# Shaping a minibinder for a DUF3300 domain-containing protein

The target, a DUF3300 domain-containing protein from Streptosporangiaceae: MTVIRIVSVRTGDEVSRAELGENGAVTYSGGESAVAAVRSWLRDHPGRDEADAVRALATEGWSNGYLMIQLDQGSS

The starting minibinder, 92 residues long: SERRKKEILEFLNGIEGSLQEAAQALAQGDEKRAEEIAENAVSPPYDPLFKAAAKLMVKKGAKTPAELISSLNDNEMDEAISLYLVAQEEAQ

Predicted structure:
């Protein structure tokens, strides 16, 4: 399962998240910023889907000075 | 930042009526209507900011954009600013 956690840069608190399940479905929780990040990525990558976006964001990271993706530890 | 707070306030003030209507719809449990209001009120890049603001108006009991902005904690403010900046980049 791949997860992206959007956190506040200044507080470190999780604001939202997107989770990619084994069935390829993406689920969102918290605020709206995980949806926005996935949506922004998809706009820049025509023909890709939400699963691709979550995998890419989990690998590449993302930040705009107010929020950032907190990269998870790899699975053991 | 105070500059970004002011920019968001001005943006939300420009769509205050739609935002209030969407918050009322959410308070009544009518998520589909709130989504329809959002789609008619802002261009797609701003949908996440609009939805976040409407949900927060309900949560905070705010009746105006100014009351809403004054009521946000740091996490909520950082998210609002981030959603606004992302929307501006996408709208270009």
């Amino acid at each position: 399962m791949t997860v992206i956690r959007i956190v506040s840069v200044r507080t470190g608190d999780e604001v939202s998240r997107a989770e990619l399940g084994e069935n390829g479905a993406v689920t969102y929780s918290g605020g709206e910023s995980a949806v926005a990040a996935v949506r922004s990525w998809l706009r820049d990558h025509p023909g890709r889907d939400e699963a691709d976006a979550v995998r890419a964001l989990a690998t590449e990271g993302w930040s705009n000075g107010y929020l950032m993706i907190q990269l998870d530890q790899g699975s053991s | 930042s105070e500059r970004r707070k002011k920019e968001i306030l001005e943006f939300l003030n420009g769509i205050e009526g739609s935002l209030q209507e969407a918050a009322q719809a959410l308070a009544q449990g009518d998520e589909k209507r709130a989504e329809e209001i959002a789609e008619n009120a802002v261009s797609p890049p701003y949908d996440p900011l609009f939805k976040a603001a409407a949900k927060l108006m309900v949560k905070k009991g705010a009746k105006t954009p100014a009351e809403l902005i004054s009521s946000l904690n740091d996490n909520e403010m950082d998210e609002a600013i981030s959603l606004y900046l992302v929307a501006q980049e996408e709208a270009q």

The site on the target offers positive charges at Arg10, Arg39 and Arg43, a negative charge at Glu32, and a patch formed by Trp62, Asn64, Tyr66 and Leu67. The binder meets it with helices 3 and 5. All structures and outcomes here come from computed predictions, not measurements.

Each candidate makes substitutions in the best design so far and is compared with it. Only improvements are carried forward.

## Around target Arg10 and Tyr66

Binder Ser1 grazes target Tyr66, while Asp78 in helix 5 bonds to target Ser8 and Arg10. Is Ser1→Phe with Asp78→Ser an upgrade? No, it is a large predicted downgrade. The phenylalanine rests against Tyr66, but the serine cannot keep the salt bridge to Arg10, a likely cost.

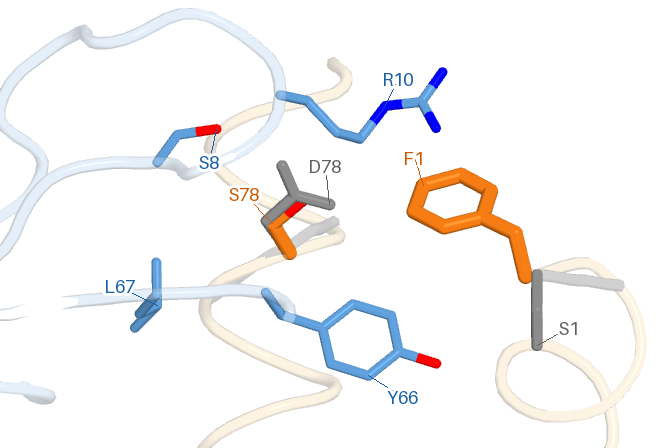
Asp78→Ser and Ser1→Phe near target Ser8, Arg10 and Tyr66, with old side chains gray, new ones orange and target residues blue. Only one of the repeated predictions is pictured each time, with dashes for its possible hydrogen bonds; the text counts only contacts that most of the models share.

Binder Arg4, in helix 1, also grazes target Tyr66. Is Ser1→Phe with Arg4→His favourable for binding? It is predicted to be unfavourable. Both new rings meet Tyr66 and the histidine hydrogen-bonds to it, so the contacts do not explain the decline.

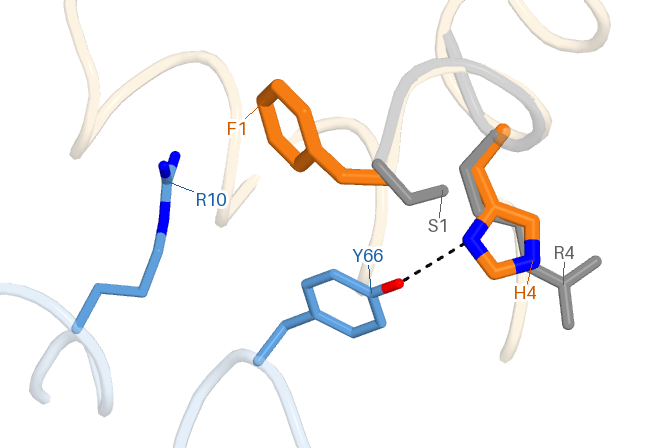
Ser1→Phe and Arg4→His beside target Arg10 and Tyr66.

In helix 5, Asp74 forms a salt bridge with target Arg10, while binder Glu89 has no steady partner. How do Asp74→Lys and Glu89→Leu alter the interaction? The modelled interaction is greatly diminished. No reliable bound arrangement emerges, possibly because lysine repels Arg10.

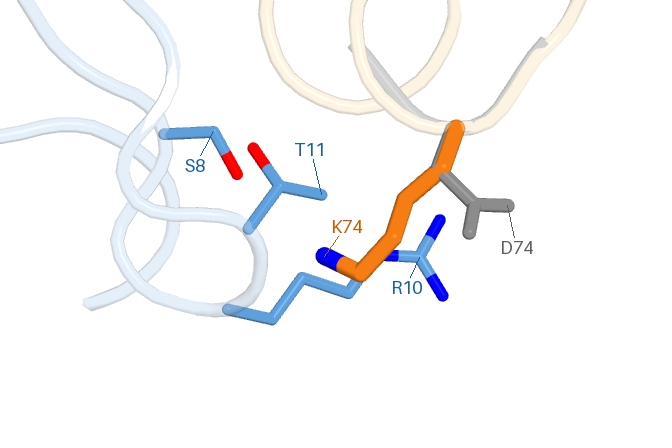
Asp74→Lys overlaid on the earlier design's pose, near target Arg10.

## Along binder helix 5

Binder Glu79 hydrogen-bonds to target Ser33 and the backbone of Glu32 and Ser33. Does Glu79→Asp, with Asp74→Glu at the Arg10 bridge, compromise binding? Yes, predicted binding is compromised. The polar bonds survive, but the shorter Asp79 no longer nestles against target Ser33 and Leu67, suggesting that reach matters.

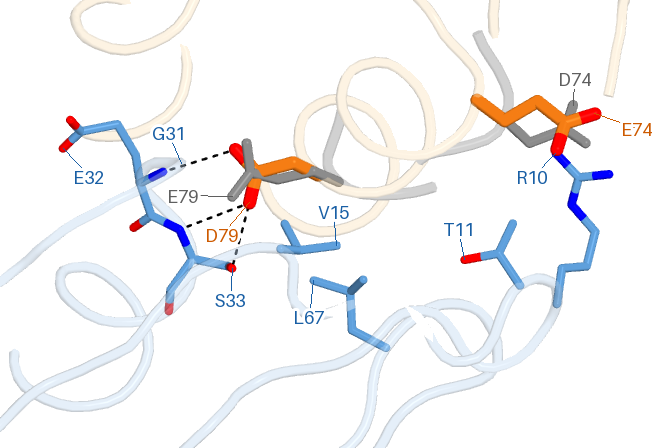
Glu79→Asp and Asp74→Glu with target Arg10, Glu32, Ser33 and Leu67.

Binder Leu83 lies against the same target Glu32 and Ser33 that binder Glu79 holds. Is Glu79→Arg with Leu83→His an upgrade? No, the prediction is a steep downgrade. The binder's placement becomes uncertain, perhaps because arginine cannot accept hydrogen bonds as glutamate does.

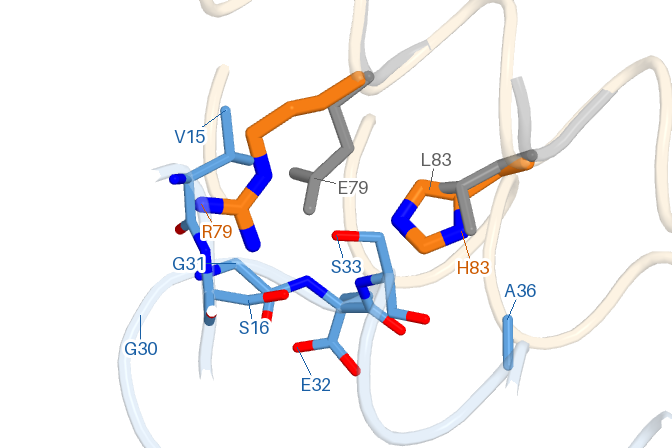
Glu79→Arg and Leu83→His superimposed on the earlier pose, near target Glu32 and Ser33.

Binder Ile81 touches target Tyr66, and binder Glu90 meets target Ser40 and Arg43. Are Ile81→Trp and Glu90→Tyr favourable? They are computed to be strongly unfavourable. No convincing complex forms; added bulk or the loss of an acid near Arg43 could be responsible.

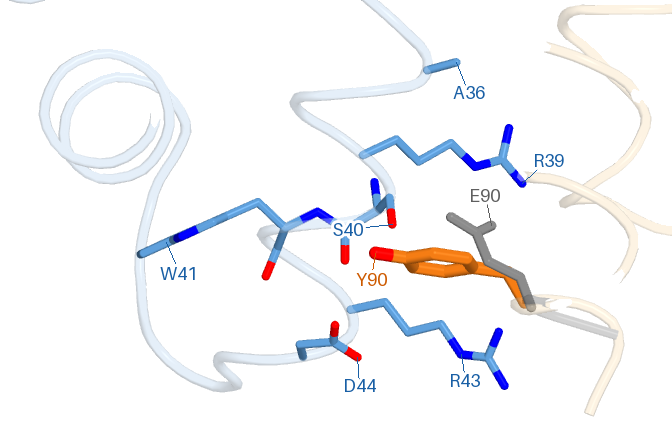
Glu90→Tyr overlaid on the earlier pose, near target Ser40 and Arg43.

Binder Val86 only brushes target Trp62 and Asn64. How does Val86→Ala, with Asp74→Glu at the Arg10 bridge, alter the interaction? The predicted interaction is sharply diminished. The binder finds no dependable position. Since Glu74 kept its bridge earlier, the valine may matter more than its light contacts suggest.

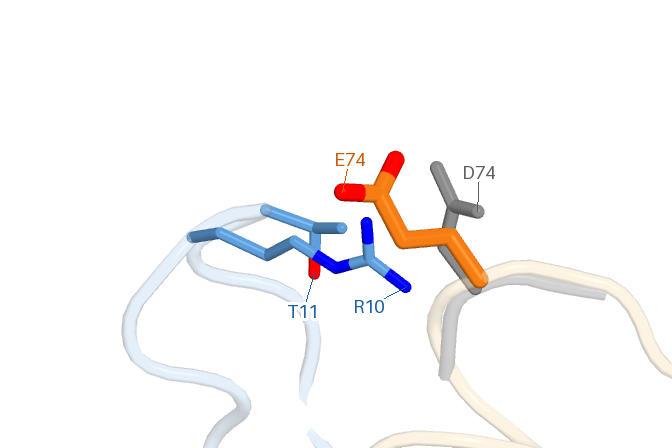
Asp74→Glu placed on the earlier pose, beside target Arg10 and Thr11.

Binder Met77 skims target Arg10, while binder Ser82 hydrogen-bonds to target Asn64 and touches Leu67. Do Met77→Trp and Ser82→Val compromise binding? Yes, severely, in the prediction. The tryptophan finds no steady partner. The valine touches more of the patch but gives up the hydrogen bond, and its branched shape may disturb the helix's seating.

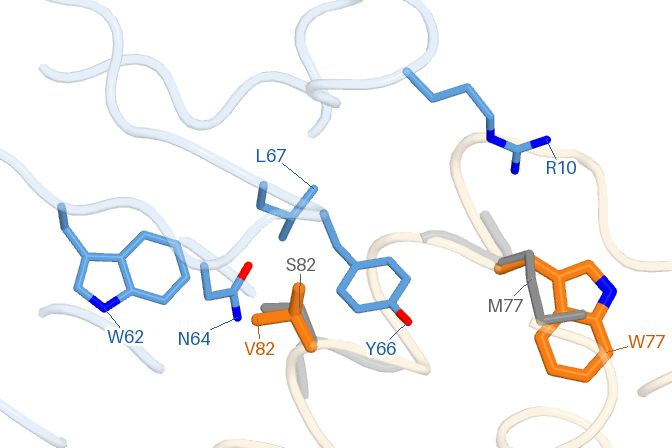
Ser82→Val and Met77→Trp with target Arg10, Trp62, Asn64 and Leu67.

## The charged contacts of helices 3 and 5

In helix 3, Asp47 and Lys55 form salt bridges with target Arg39 and Glu32, respectively. Is Asp47→Glu with Lys55→Arg an upgrade? Yes, it is a predicted upgrade, and both substitutions are carried forward. The same bridges remain, so the longer side chains may simply meet their partners at better distances or angles.

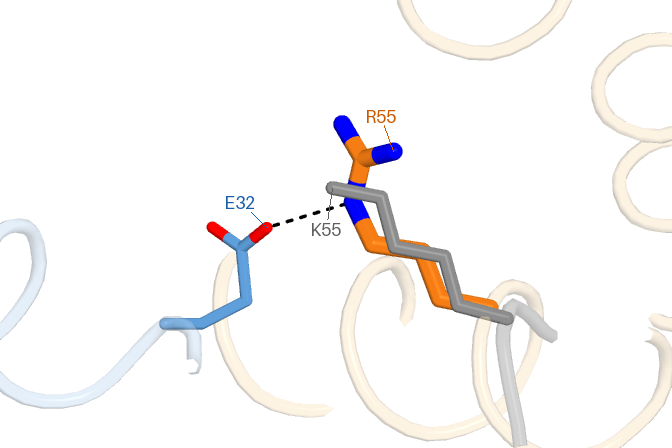
Lys55→Arg beside target Glu32.

Binder Asp78 pairs with target Arg10, and binder Glu90 now pairs with target Arg43. Are Asp78→Asn and Glu90→Arg favourable? They are expected to be highly unfavourable. The complex cannot be modelled with confidence, plausibly because one bridging charge is erased and the other reversed.

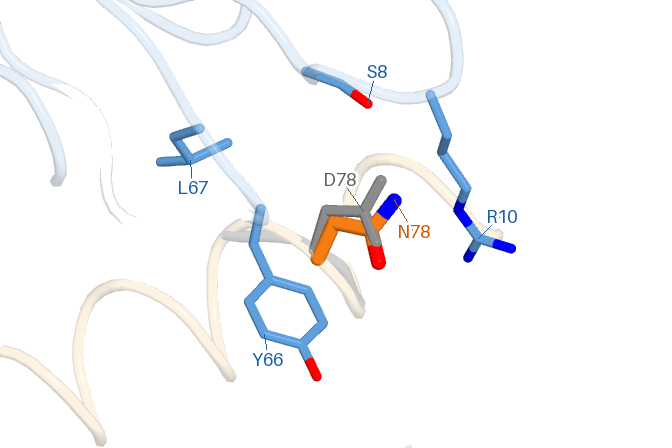
Asp78→Asn overlaid on the earlier pose, near target Ser8 and Arg10.

Binder Asp78 holds target Ser8 and Arg10, and binder Leu83 covers target Glu32 and Ser33. How do Asp78→Ala and Leu83→Val alter the interaction? The computed interaction is greatly diminished. Alanine makes neither of the aspartate's bonds, valine reaches only Ser33, and binder Glu79 loses its hydrogen bonds to that serine. The loosening appears to spread along the helix.

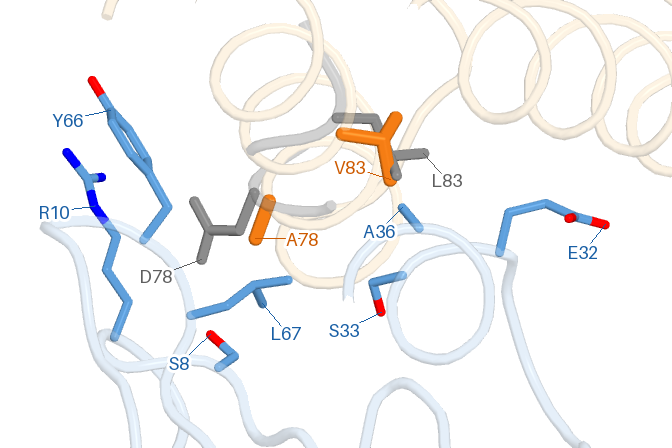
Asp78→Ala and Leu83→Val with target Ser8, Arg10, Glu32 and Ser33.

Binder Met77 lies at the fringe of target Arg10, and binder Glu79 fits against target Val15, Gly31, Ser33 and Leu67. Do Met77→Arg and Glu79→Asp compromise binding? Yes, predicted binding suffers badly. The arginine puts a positive charge close to Arg10, probably compounding the aspartate's reduced packing.

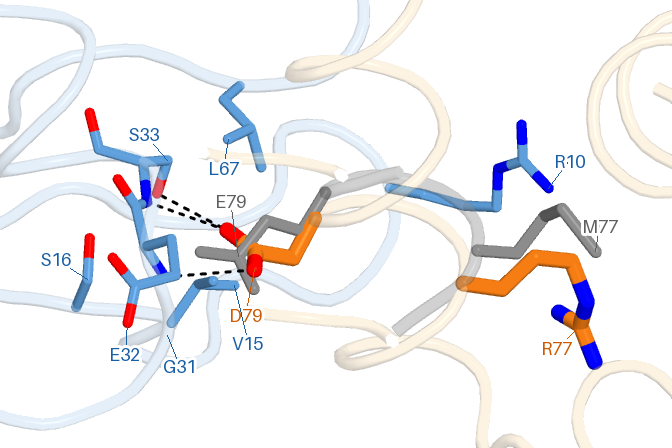
Glu79→Asp and Met77→Arg with target Arg10, Val15, Ser33 and Leu67.

## The target's aromatic patch and Arg39

Binder Ser82 bonds to target Asn64, and binder Glu90 to target Ser40 and Arg43. Is Ser82→His with Glu90→Asp an upgrade? No, it is modelled as a major downgrade. Histidine keeps the Asn64 bond but may crowd the patch, while the shorter acid keeps Arg43 and loses Ser40.

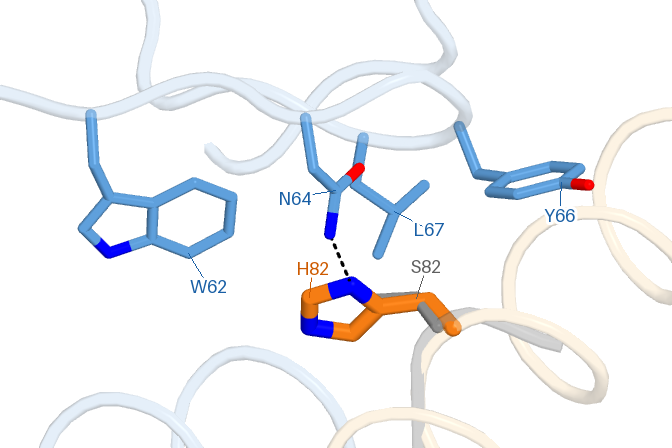
Ser82→His among target Trp62, Asn64, Tyr66 and Leu67.

Binder Ile81 rests on target Tyr66, a helical turn from binder Asp78 and its bonds to target Ser8 and Arg10. Are Asp78→Trp and Ile81→Leu favourable? The prediction is unfavourable. Leucine retains Tyr66, and tryptophan lies against Arg10 and Tyr66, but this packing apparently cannot replace the lost polar bonds.

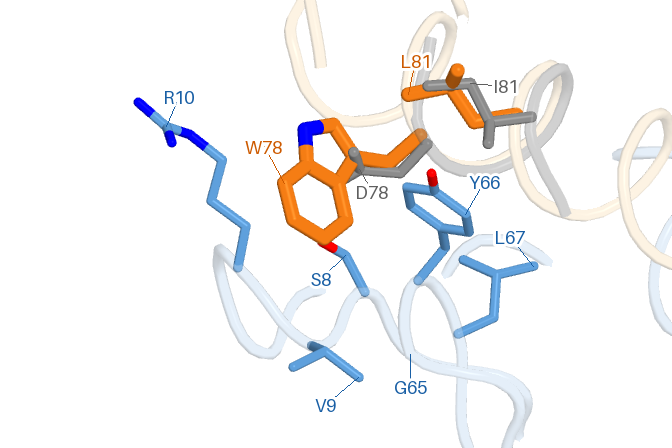
Asp78→Trp and Ile81→Leu near target Ser8, Arg10 and Tyr66.

Lys51 in helix 3 leans on target Glu32, while binder Ser82 bonds to target Asn64. How do Lys51→Ile and Ser82→Phe alter the interaction? It is predicted to be much diminished. Isoleucine scarcely reaches Glu32, the phenylalanine spreads over the patch without a hydrogen bond, and binder Glu47 loses target Arg39. Bulk at position 82 may again be unseating the binder.

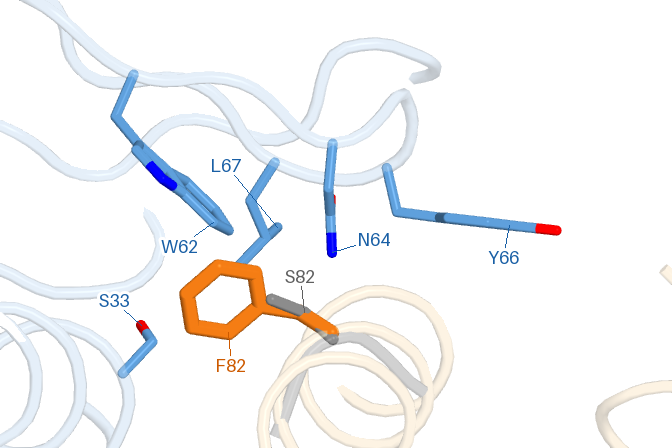
Ser82→Phe among target Ser33, Trp62, Asn64 and Leu67.

Pro44 in helix 3 has a backbone hydrogen bond with target Arg39, and binder Ile81 contacts target Tyr66. Do Pro44→Asp and Ile81→Ala compromise binding? They don't; they strengthen predicted binding, and both are kept. The aspartate adds a salt bridge to Arg39. Alanine still touches Tyr66, which now hydrogen-bonds to binder Arg4. The added charge, the extra room or both could explain the gain.

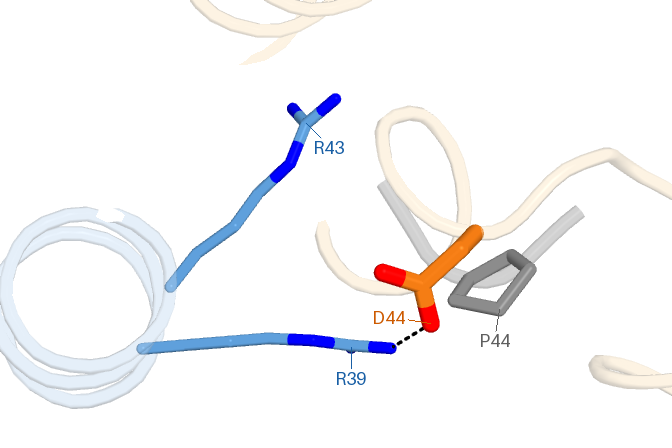
Pro44→Asp near target Arg39 and Arg43.

Binder Ala81 now sits on target Tyr66, and binder Asp78 still holds target Ser8 and Arg10. Is Asp78→Trp with Ala81→Ile an upgrade? No, it is a large computed downgrade. Both new side chains meet Tyr66, but the aspartate's bonds and binder Arg4's hydrogen bond disappear, which probably outweighs that packing.

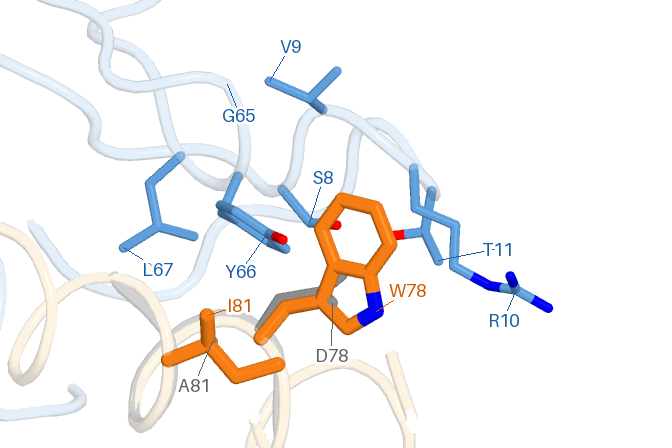
Asp78→Trp and Ala81→Ile near target Ser8, Arg10 and Tyr66.

Binder Asp44 pairs with target Arg39, while binder Ala81 touches target Tyr66. Are Asp44→Lys and Ala81→Leu favourable? They are predicted to be unfavourable. Lysine has only a backbone hydrogen bond with Arg39, and although leucine contacts Tyr66, binder Arg4 loses its bond there. Either loss could contribute.

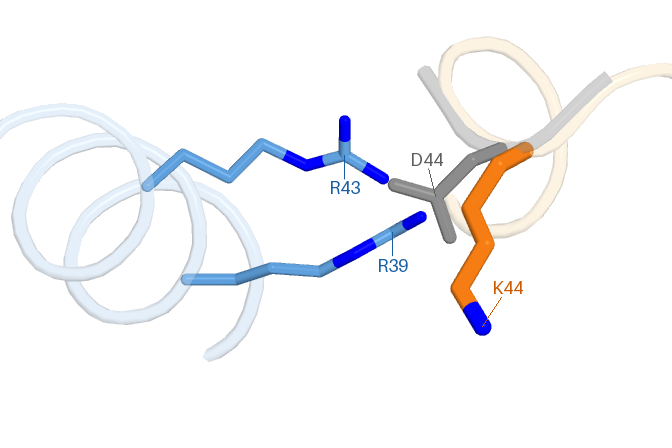
Asp44→Lys near target Arg39 and Arg43.

## The whole interface

The best design overall carries Pro44→Asp, Asp47→Glu, Lys55→Arg and Ile81→Ala. Its interface is modelled with confidence, and it is predicted to bind better than the starting design.

Its sequence: SERRKKEILEFLNGIEGSLQEAAQALAQGDEKRAEEIAENAVSDPYEPLFKAAARLMVKKGAKTPAELISSLNDNEMDEAASLYLVAQEEAQ

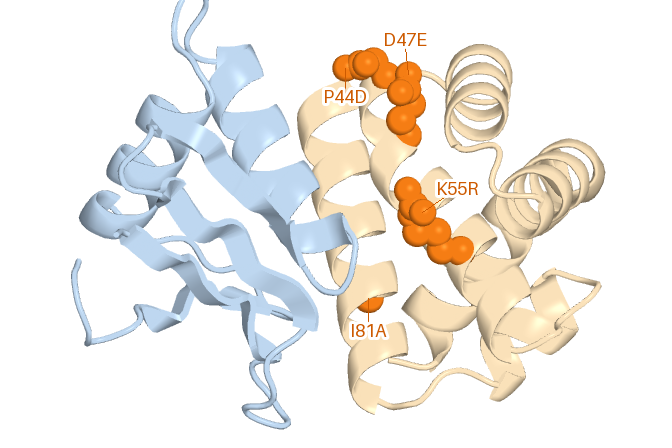
The final complex, with the target pale blue, the binder pale orange and side chains that differ from the start as orange spheres.

The predictions favour a binder that meets the target's arginines with acids: Asp44 and Glu47 for Arg39, Asp74 and Asp78 for Arg10, and Glu90 for Arg43. Around target Glu32 and Ser33, they favour the binder's positive Arg55, the reach of Glu79, and packing from Lys51 and Leu83. At the aromatic patch they favour small binder side chains, alanine at 81 and a hydrogen-bonding serine at 82.

Because the substitutions come in pairs, each single-position preference is an inference. Taken together, the predictions argue against removing or reversing the interface acids, shortening Glu79, placing positive charge beside target Arg10, or trading polar bonds for bulk.